Designing a minibinder against a Rap1a immunity protein domain

The target is a Rap1a immunity protein domain-containing protein from Pseudomonadota.

Target sequence: MKQVIGAATGLLISCSLVIAQEPPPHPILTKEQFLSYSAGAIVAGMYCEKLELNGDFFAGYEYGTGISPSLDPYFRSEMKRLEKEAKGDLKSYCSLARLMFYKANKPKPLVAPLLIDKP

Starting binder sequence: PPPPLSSKDLDEIAELAQSMPDGGSLIRLLRLLSRLVDENPDSPFSFFFRIMIDRVREIIEAAEEQQ

Predicted structure:
């Protein structure tokens, strides 16, 4: 019997109690996967109304992993590409980013809680 | 160039993602996203589709590993 994320079925992984200072449970992320998530969410926080970055998540992840997206050439390349995509169809971009990252989504964000409501 | 993403496709993606933790909905979501990538390999949203595909695969694989 393979180990699946059993109680994590249906994204319960993201609810592993939860805690604001820990990143969502991800089995193993490549550096590129994480940098892409960060780039997608940052662009959405820059251009999408009512959304901003979940700074506590990013601070906790950077503390726990030591990865700093702003220093990585791959991250910079992805940012440029994503800004172009966002400008080409901002409404669709923001809808997808919200689905993937908005912390208060029901039942939960598909990917990770990287975006929150802008006060 | 084709439209980046139709509202119908956006609505279907959202509906299937809301059905989590329904394994059938995750498989249908994976198929829809894969089809959108296959039909529009240069789609400006390929970044988001790849992230969602990877995440849905992780969820499915994690569920299978618990078996």
């Amino acid at each position: 019997m393979k180990q699946v994320i059993g109680a994590a079925t249906g994204l319960l992984i993201s609810c592993s109690l939860v805690i604001a200072q820990e990143p969502p449970p991800h089995p193993i992320l490549t550096k590129e996967q994480f940098l892409s998530y960060s780039a997608g969410a940052i662009v959405a926080g820059m251009y999408c109304e009512k959304l901003e970055l979940n700074g506590d998540f990013f601070a906790g992840y950077e503390y726990g992993t030591g990865i700093s997206p702003s220093l990585d050439p791959y991250f910079r390349s992805e940012m440029k590409r994503l800004e172009k995509e966002a400008k080409g169809d901002l409404k669709s971009y923001c809808s997808l980013a919200r689905l993937m990252f908005y912390k208060a989504n029901k039942p939960k964000p598909l990917v990770a809680p990287l975006l929150i409501d802008k006060p | 160039p084709p439209p980046p993403l139709s509202s119908k496709d956006l609505d279907e993606i959202a509906e299937l993602a809301q059905s989590m933790p329904d394994g059938g909905s995750l498989i249908r979501l994976l198929r829809l996203l894969s089809r959108l990538v296959d039909e529009n390999p240069d789609s400006p949203f390929s970044f988001f589709f790849r992230i969602m595909i990877d995440r849905v695969r992780e969820i499915i694989e994690a569920a299978e590993e618990q078996q």

Every structure and outcome described here comes from prediction, and no binding was measured.

Round 1. The substitution P44K is predicted to impair binding. Binder P44 sits in the loop before helix 3 and rests against target E85. Lysine might seem a natural partner for that glutamate, but the variant cannot be placed reliably on the target. A long, flexible side chain may fit this spot poorly, and the starting sequence remains the working design.

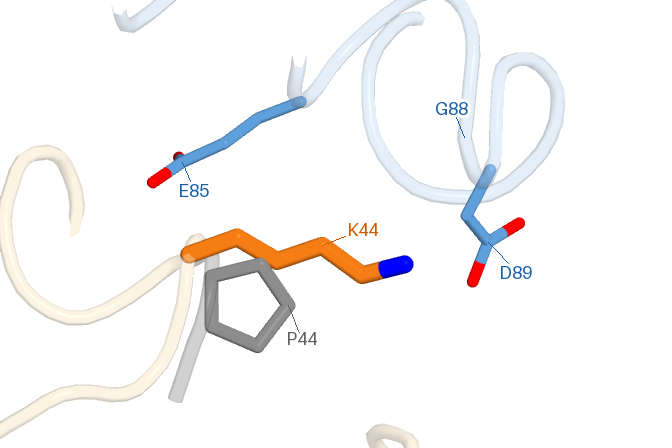
P44K beside target E85, G88 and D89, with the old side chain in gray, the new one in orange and target residues in blue. Throughout, dashed lines are the polar contacts of just the one model drawn; the description keeps to bonds found in a majority of the models.

Round 2. With P44S, the modelled interaction is essentially unchanged. Serine preserves the contact with target E85 and adds a hydrogen bond to it, which brings no net gain. The proline ring is evidently dispensable, so the trouble with lysine more likely lies in its length or charge. The working design keeps P44.

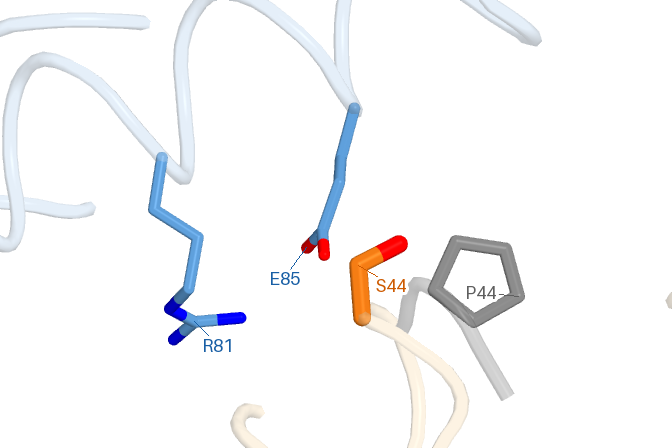
P44S with target R81 and E85.

Round 3. R55L, in binder helix 3, is strongly disfavored by the calculation. The arginine donates a hydrogen bond to the backbone of target L110 and lies against V111, both in a loop near the target's C-terminus. Leucine is hydrophobic like those residues, but its side chain has no donor, and the model no longer settles on a binding mode. The hydrogen bond probably helps hold the helix against this loop, and R55 stays.

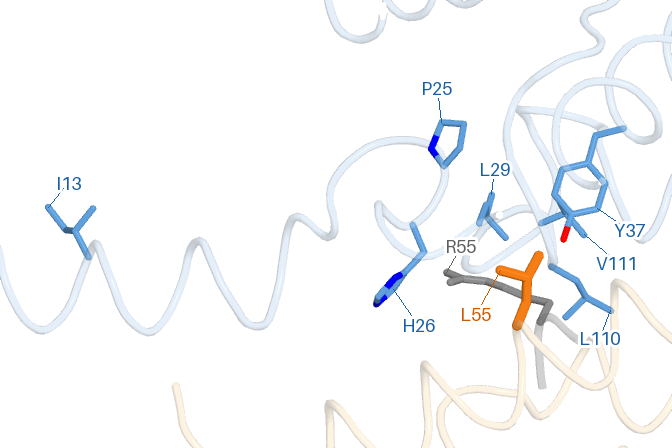
R55L with nearby target residues, including Y37, L110 and V111.

Round 4. F48L makes the modelled interaction stronger. In helix 3, the binder's phenylalanine touches target G40, Y93, L96 and M100. Leucine gives up G40 but keeps the rest of this largely hydrophobic patch, and the binder shifts on the target. A smaller side chain may let the helix seat more comfortably. The gain comes even though binder R55 now lies close to the similarly charged target K108. F48L enters the working design.

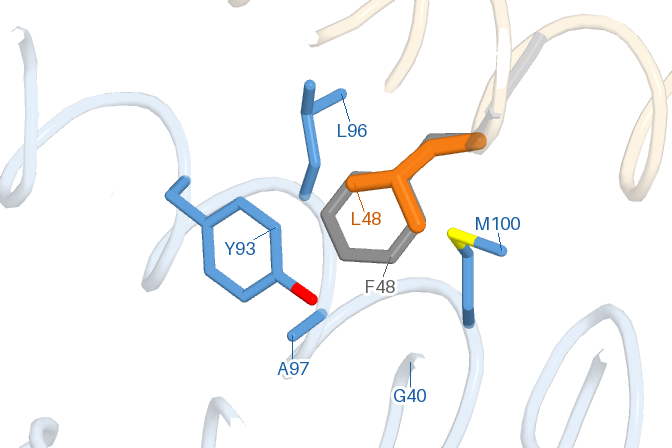
F48L among target G40, Y93, L96, A97 and M100.

Round 5. F47H scores far below the working design. Binder F47, near the start of helix 3, lies against target S36, E78 and L82. Histidine retains a flat ring but is smaller and much more polar, and no dependable arrangement of the complex emerges. The likely loss is the nonpolar surface that covers L82 and the carbon atoms of its neighbors. F47 is retained.

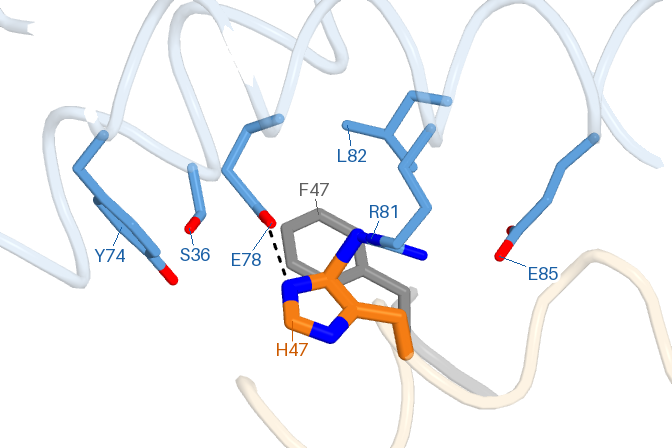
F47H with surrounding target residues, including S36, E78 and L82.

Round 6. Q66A leaves predicted binding about where it was. The position is at the far end of binder helix 3, where neither glutamine nor alanine makes lasting contact with the target. With nothing to lose or gain at the interface, a neutral result is reasonable, and the substitution is not carried forward.

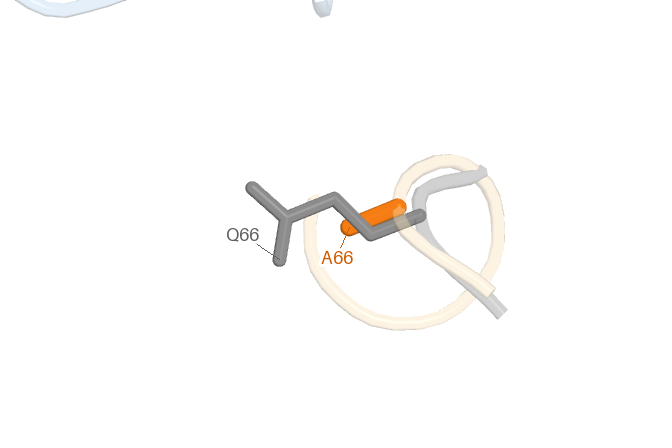
Q66A, with the old binder laid onto the new pose and no target residue near enough to draw.

Round 7. I13K is predicted to diminish binding sharply. From binder helix 1, I13 leans on target L96, a residue that binder L48 also touches. Lysine brings a charge to this hydrophobic cluster, and the binder's placement becomes uncertain. The cost of shielding that charge from water is a plausible explanation, so I13 remains.

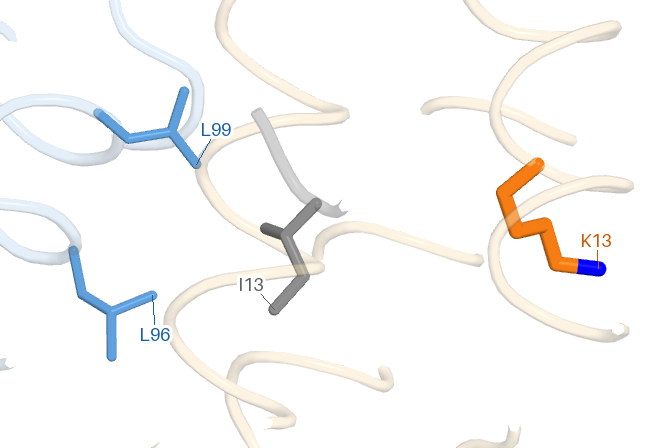
I13K near target L96 and L99, with the variant laid onto the earlier design's pose.

Round 8. Under L5Y, the modelled interaction gets much weaker. Binder L5, in the loop ahead of helix 1, also reaches target L96. Tyrosine offers more surface, yet the variant has no convincing docked position. Its rigid ring and polar hydroxyl may not fit where a flexible leucine does. The working design keeps L5.

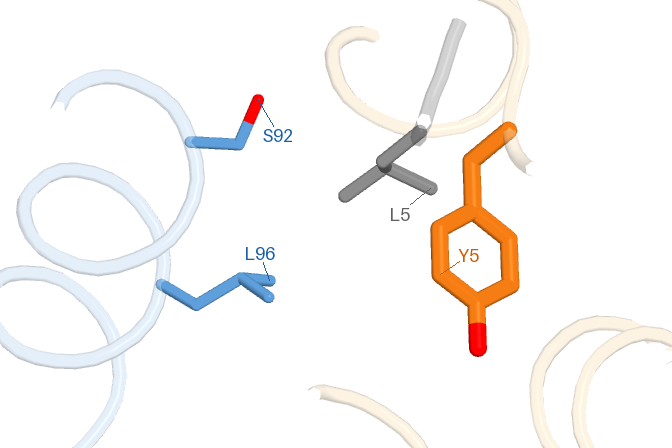
L5Y near target S92 and L96, with the variant laid onto the earlier design's pose.

Round 9. The calculation favors S7D. Neither serine nor aspartate at this position in binder helix 1 holds a steady contact with the target, so the contacts do not explain the gain. Aspartate often stabilizes the first turn of a helix, and its charge could act at a distance, but both ideas are conjecture. S7D joins F48L in the working design.

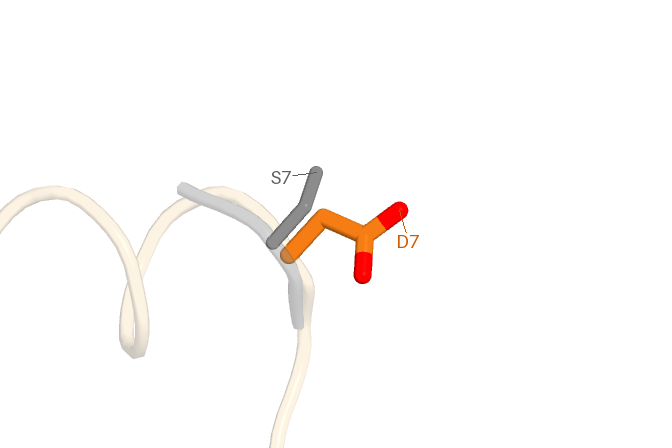
S7D, with no target residue close enough to be shown.

Round 10. F47H, now made on the design carrying D7, is predicted to impair binding severely. As before, the binder's phenylalanine contacts target S36, E78 and L82, while the histidine variant finds no reliable position. Seeing the same result in both backgrounds supports the inference that this site needs a nonpolar ring face. F47 again stays.

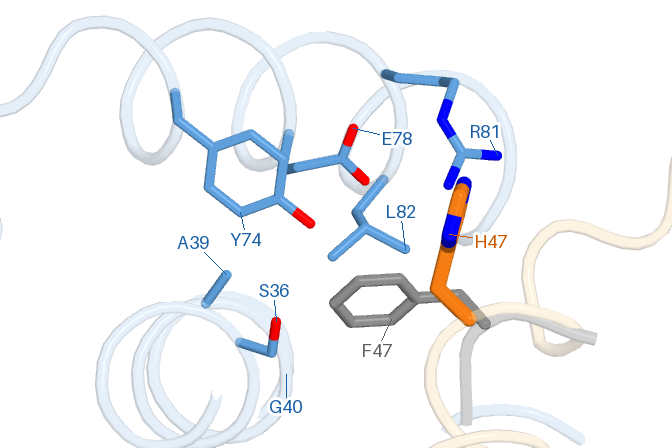
F47H near target residues including S36, E78 and L82, with the variant laid onto the earlier design's pose.

Round 11. L10I scores below the working design. In binder helix 1, L10 sits against target S95 and L96, whereas isoleucine touches S92 instead. Binder I13 also trades target L96 for L99, so both side chains come away from L96. Isoleucine has the same volume as leucine but branches closer to the backbone, which suggests that shape matters here as well as hydrophobicity. Leucine is kept.

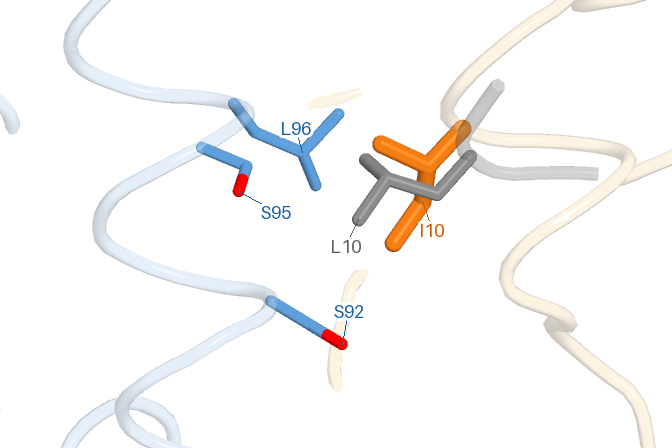
L10I with target S92, S95 and L96.

Round 12. R55A weakens the modelled interaction. Alanine still touches target L110 and V111, and it removes the positive charge near target K108, but the hydrogen bond to the L110 backbone is gone. A new salt bridge between binder D7 and target K91 does not make up the difference. Since leucine and alanine both fall short, arginine's hydrogen bond appears to be worth more than any repulsion from K108, and R55 remains.

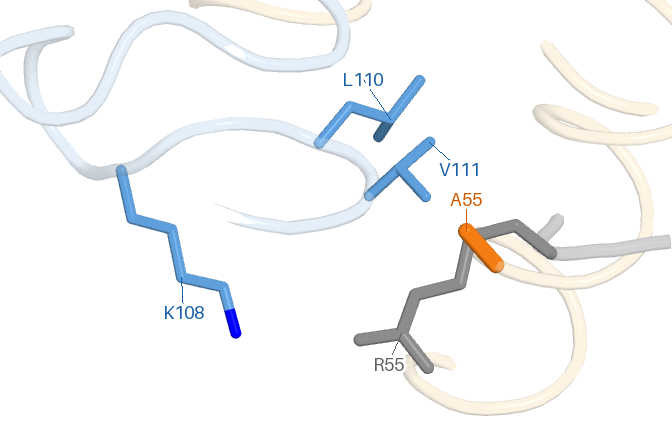
R55A beside target K108, L110 and V111.

Round 13. L5V is predicted to diminish binding greatly. In the working design, binder L5 reaches target S92 and L96, but the shorter valine makes no persistent contact. The losses spread, as binder I13 leaves target L96 and binder V56 leaves target L110. With tyrosine also disfavored, leucine seems to have the size and shape that help seat the binder, and it is retained.

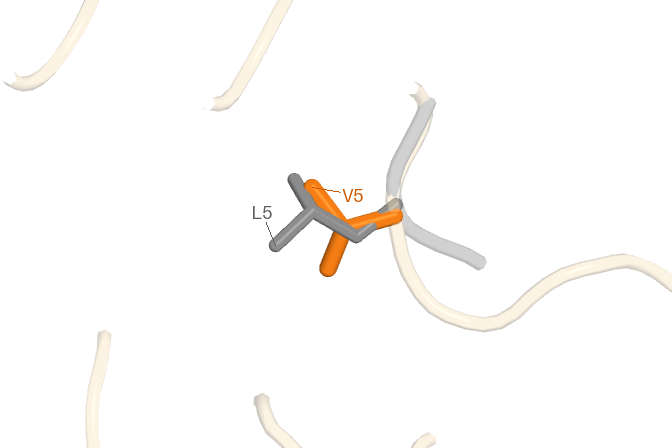
L5V, with the old binder laid onto the new pose and no target residue within drawing range.

Round 14. L10T is heavily disfavored by the calculation. The binder's leucine lies against target S95 and L96, and with threonine the complex has no well-defined geometry. Threonine branches near the backbone as isoleucine does, and it is also smaller and polar. That combination may explain why it fares worse than isoleucine. The working design keeps L10.

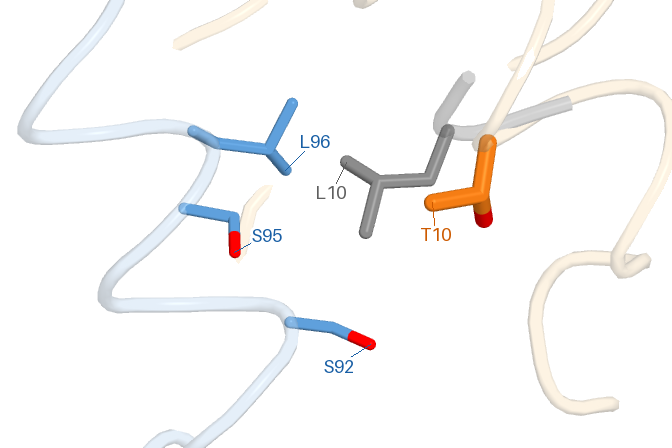
L10T near target S92, S95 and L96, with the variant laid onto the earlier design's pose.

Round 15. E58D is predicted to boost binding. The glutamate in binder helix 3 only grazes target Q33, while aspartate forms a hydrogen bond with it. Binder I51 also gains contact with target L82. The charge is the same, so the benefit probably comes from geometry, with the shorter side chain holding its carboxylate where the glutamine can use it. E58D is added to the working design.

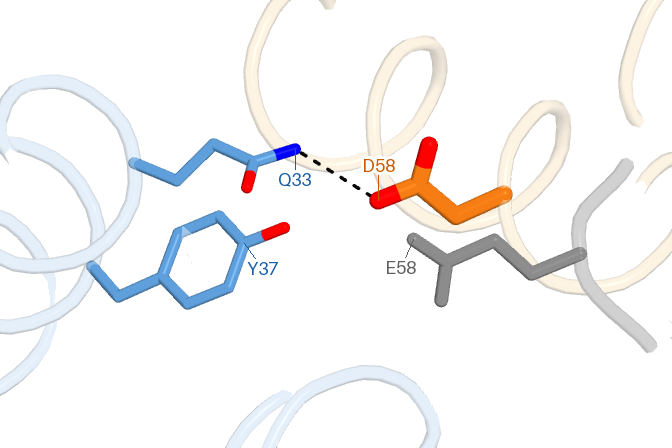
E58D with target Q33 and Y37.

Round 16. F45N makes the modelled interaction far weaker. From the loop before helix 3, binder F45 spreads across target E85, D89, S92, Y93 and L96. Asparagine holds on to L96 alone, and binder I51 loses target L82. Binder L5, D7 and P44 pick up contacts with target L96, K91 and G88, respectively, without rescuing the variant. A small amide apparently cannot replace the broad surface of the ring, so F45 stays.

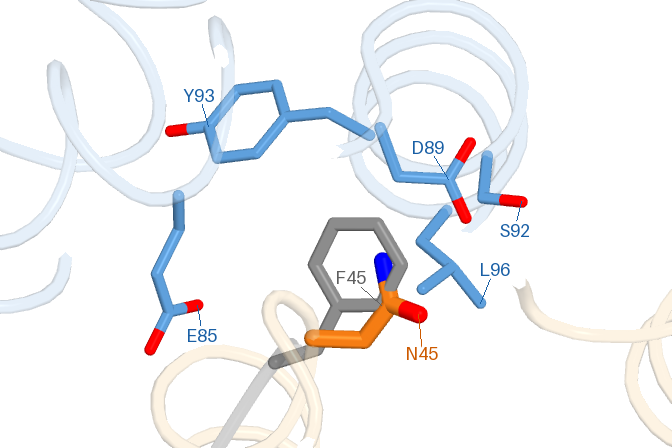
F45N among target E85, D89, S92, Y93 and L96.

The best design is the one from round 15, carrying S7D, F48L and E58D. It scores far above the starting binder, and its interface is predicted with confidence.

Final binder sequence: PPPPLSDKDLDEIAELAQSMPDGGSLIRLLRLLSRLVDENPDSPFSFLFRIMIDRVRDIIEAAEEQQ

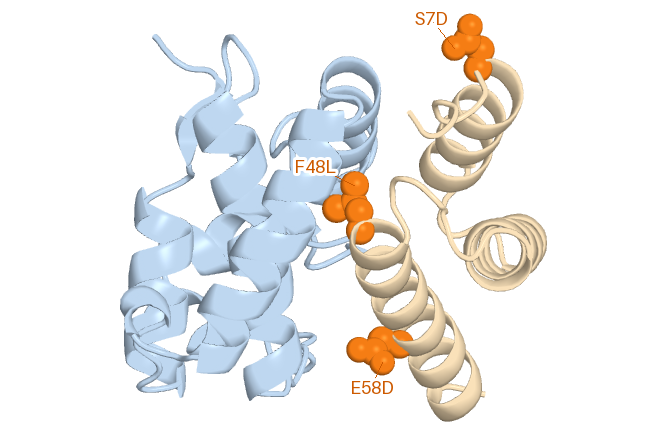
The whole final complex, with the target in pale blue, the binder in pale orange and the side chains that differ from the start as orange spheres.

The predictions favor a binder that covers the hydrophobic surface around target Y93, L96 and M100 with well-fitted nonpolar side chains. Binder L10, I13, F45, L48 and F49 converge on target L96, while binder I51 and M52 extend the cover over M100. Phenylalanine is preferred to the polar residues tried at binder positions 45 and 47, with F47 lying against target R81 and E85 in the final model. At position 48, leucine is preferred to phenylalanine. Leucine is also favored at 10 and at 5, although L5 has no steady contact in the final pose.

Around that core, the calculation favors polar groups with the right reach. Binder R55 hydrogen-bonds to the backbone of target L110 and V111, and binder D58 to target Q33. Binder D54 bonds to target Q33 and Y37, and the backbone of binder residues 46 to 48 to target E85, though those contacts were not tested directly. Aspartate is favored at binder position 7 for reasons that remain unclear, while serine at 44 and alanine at 66 make little difference. The changes predicted to be costly are lysine at 13 or 44, side chains branched near the backbone at 5 or 10, tyrosine at 5, polar replacements for F45 or F47, and loss of the hydrogen-bonding arginine at 55.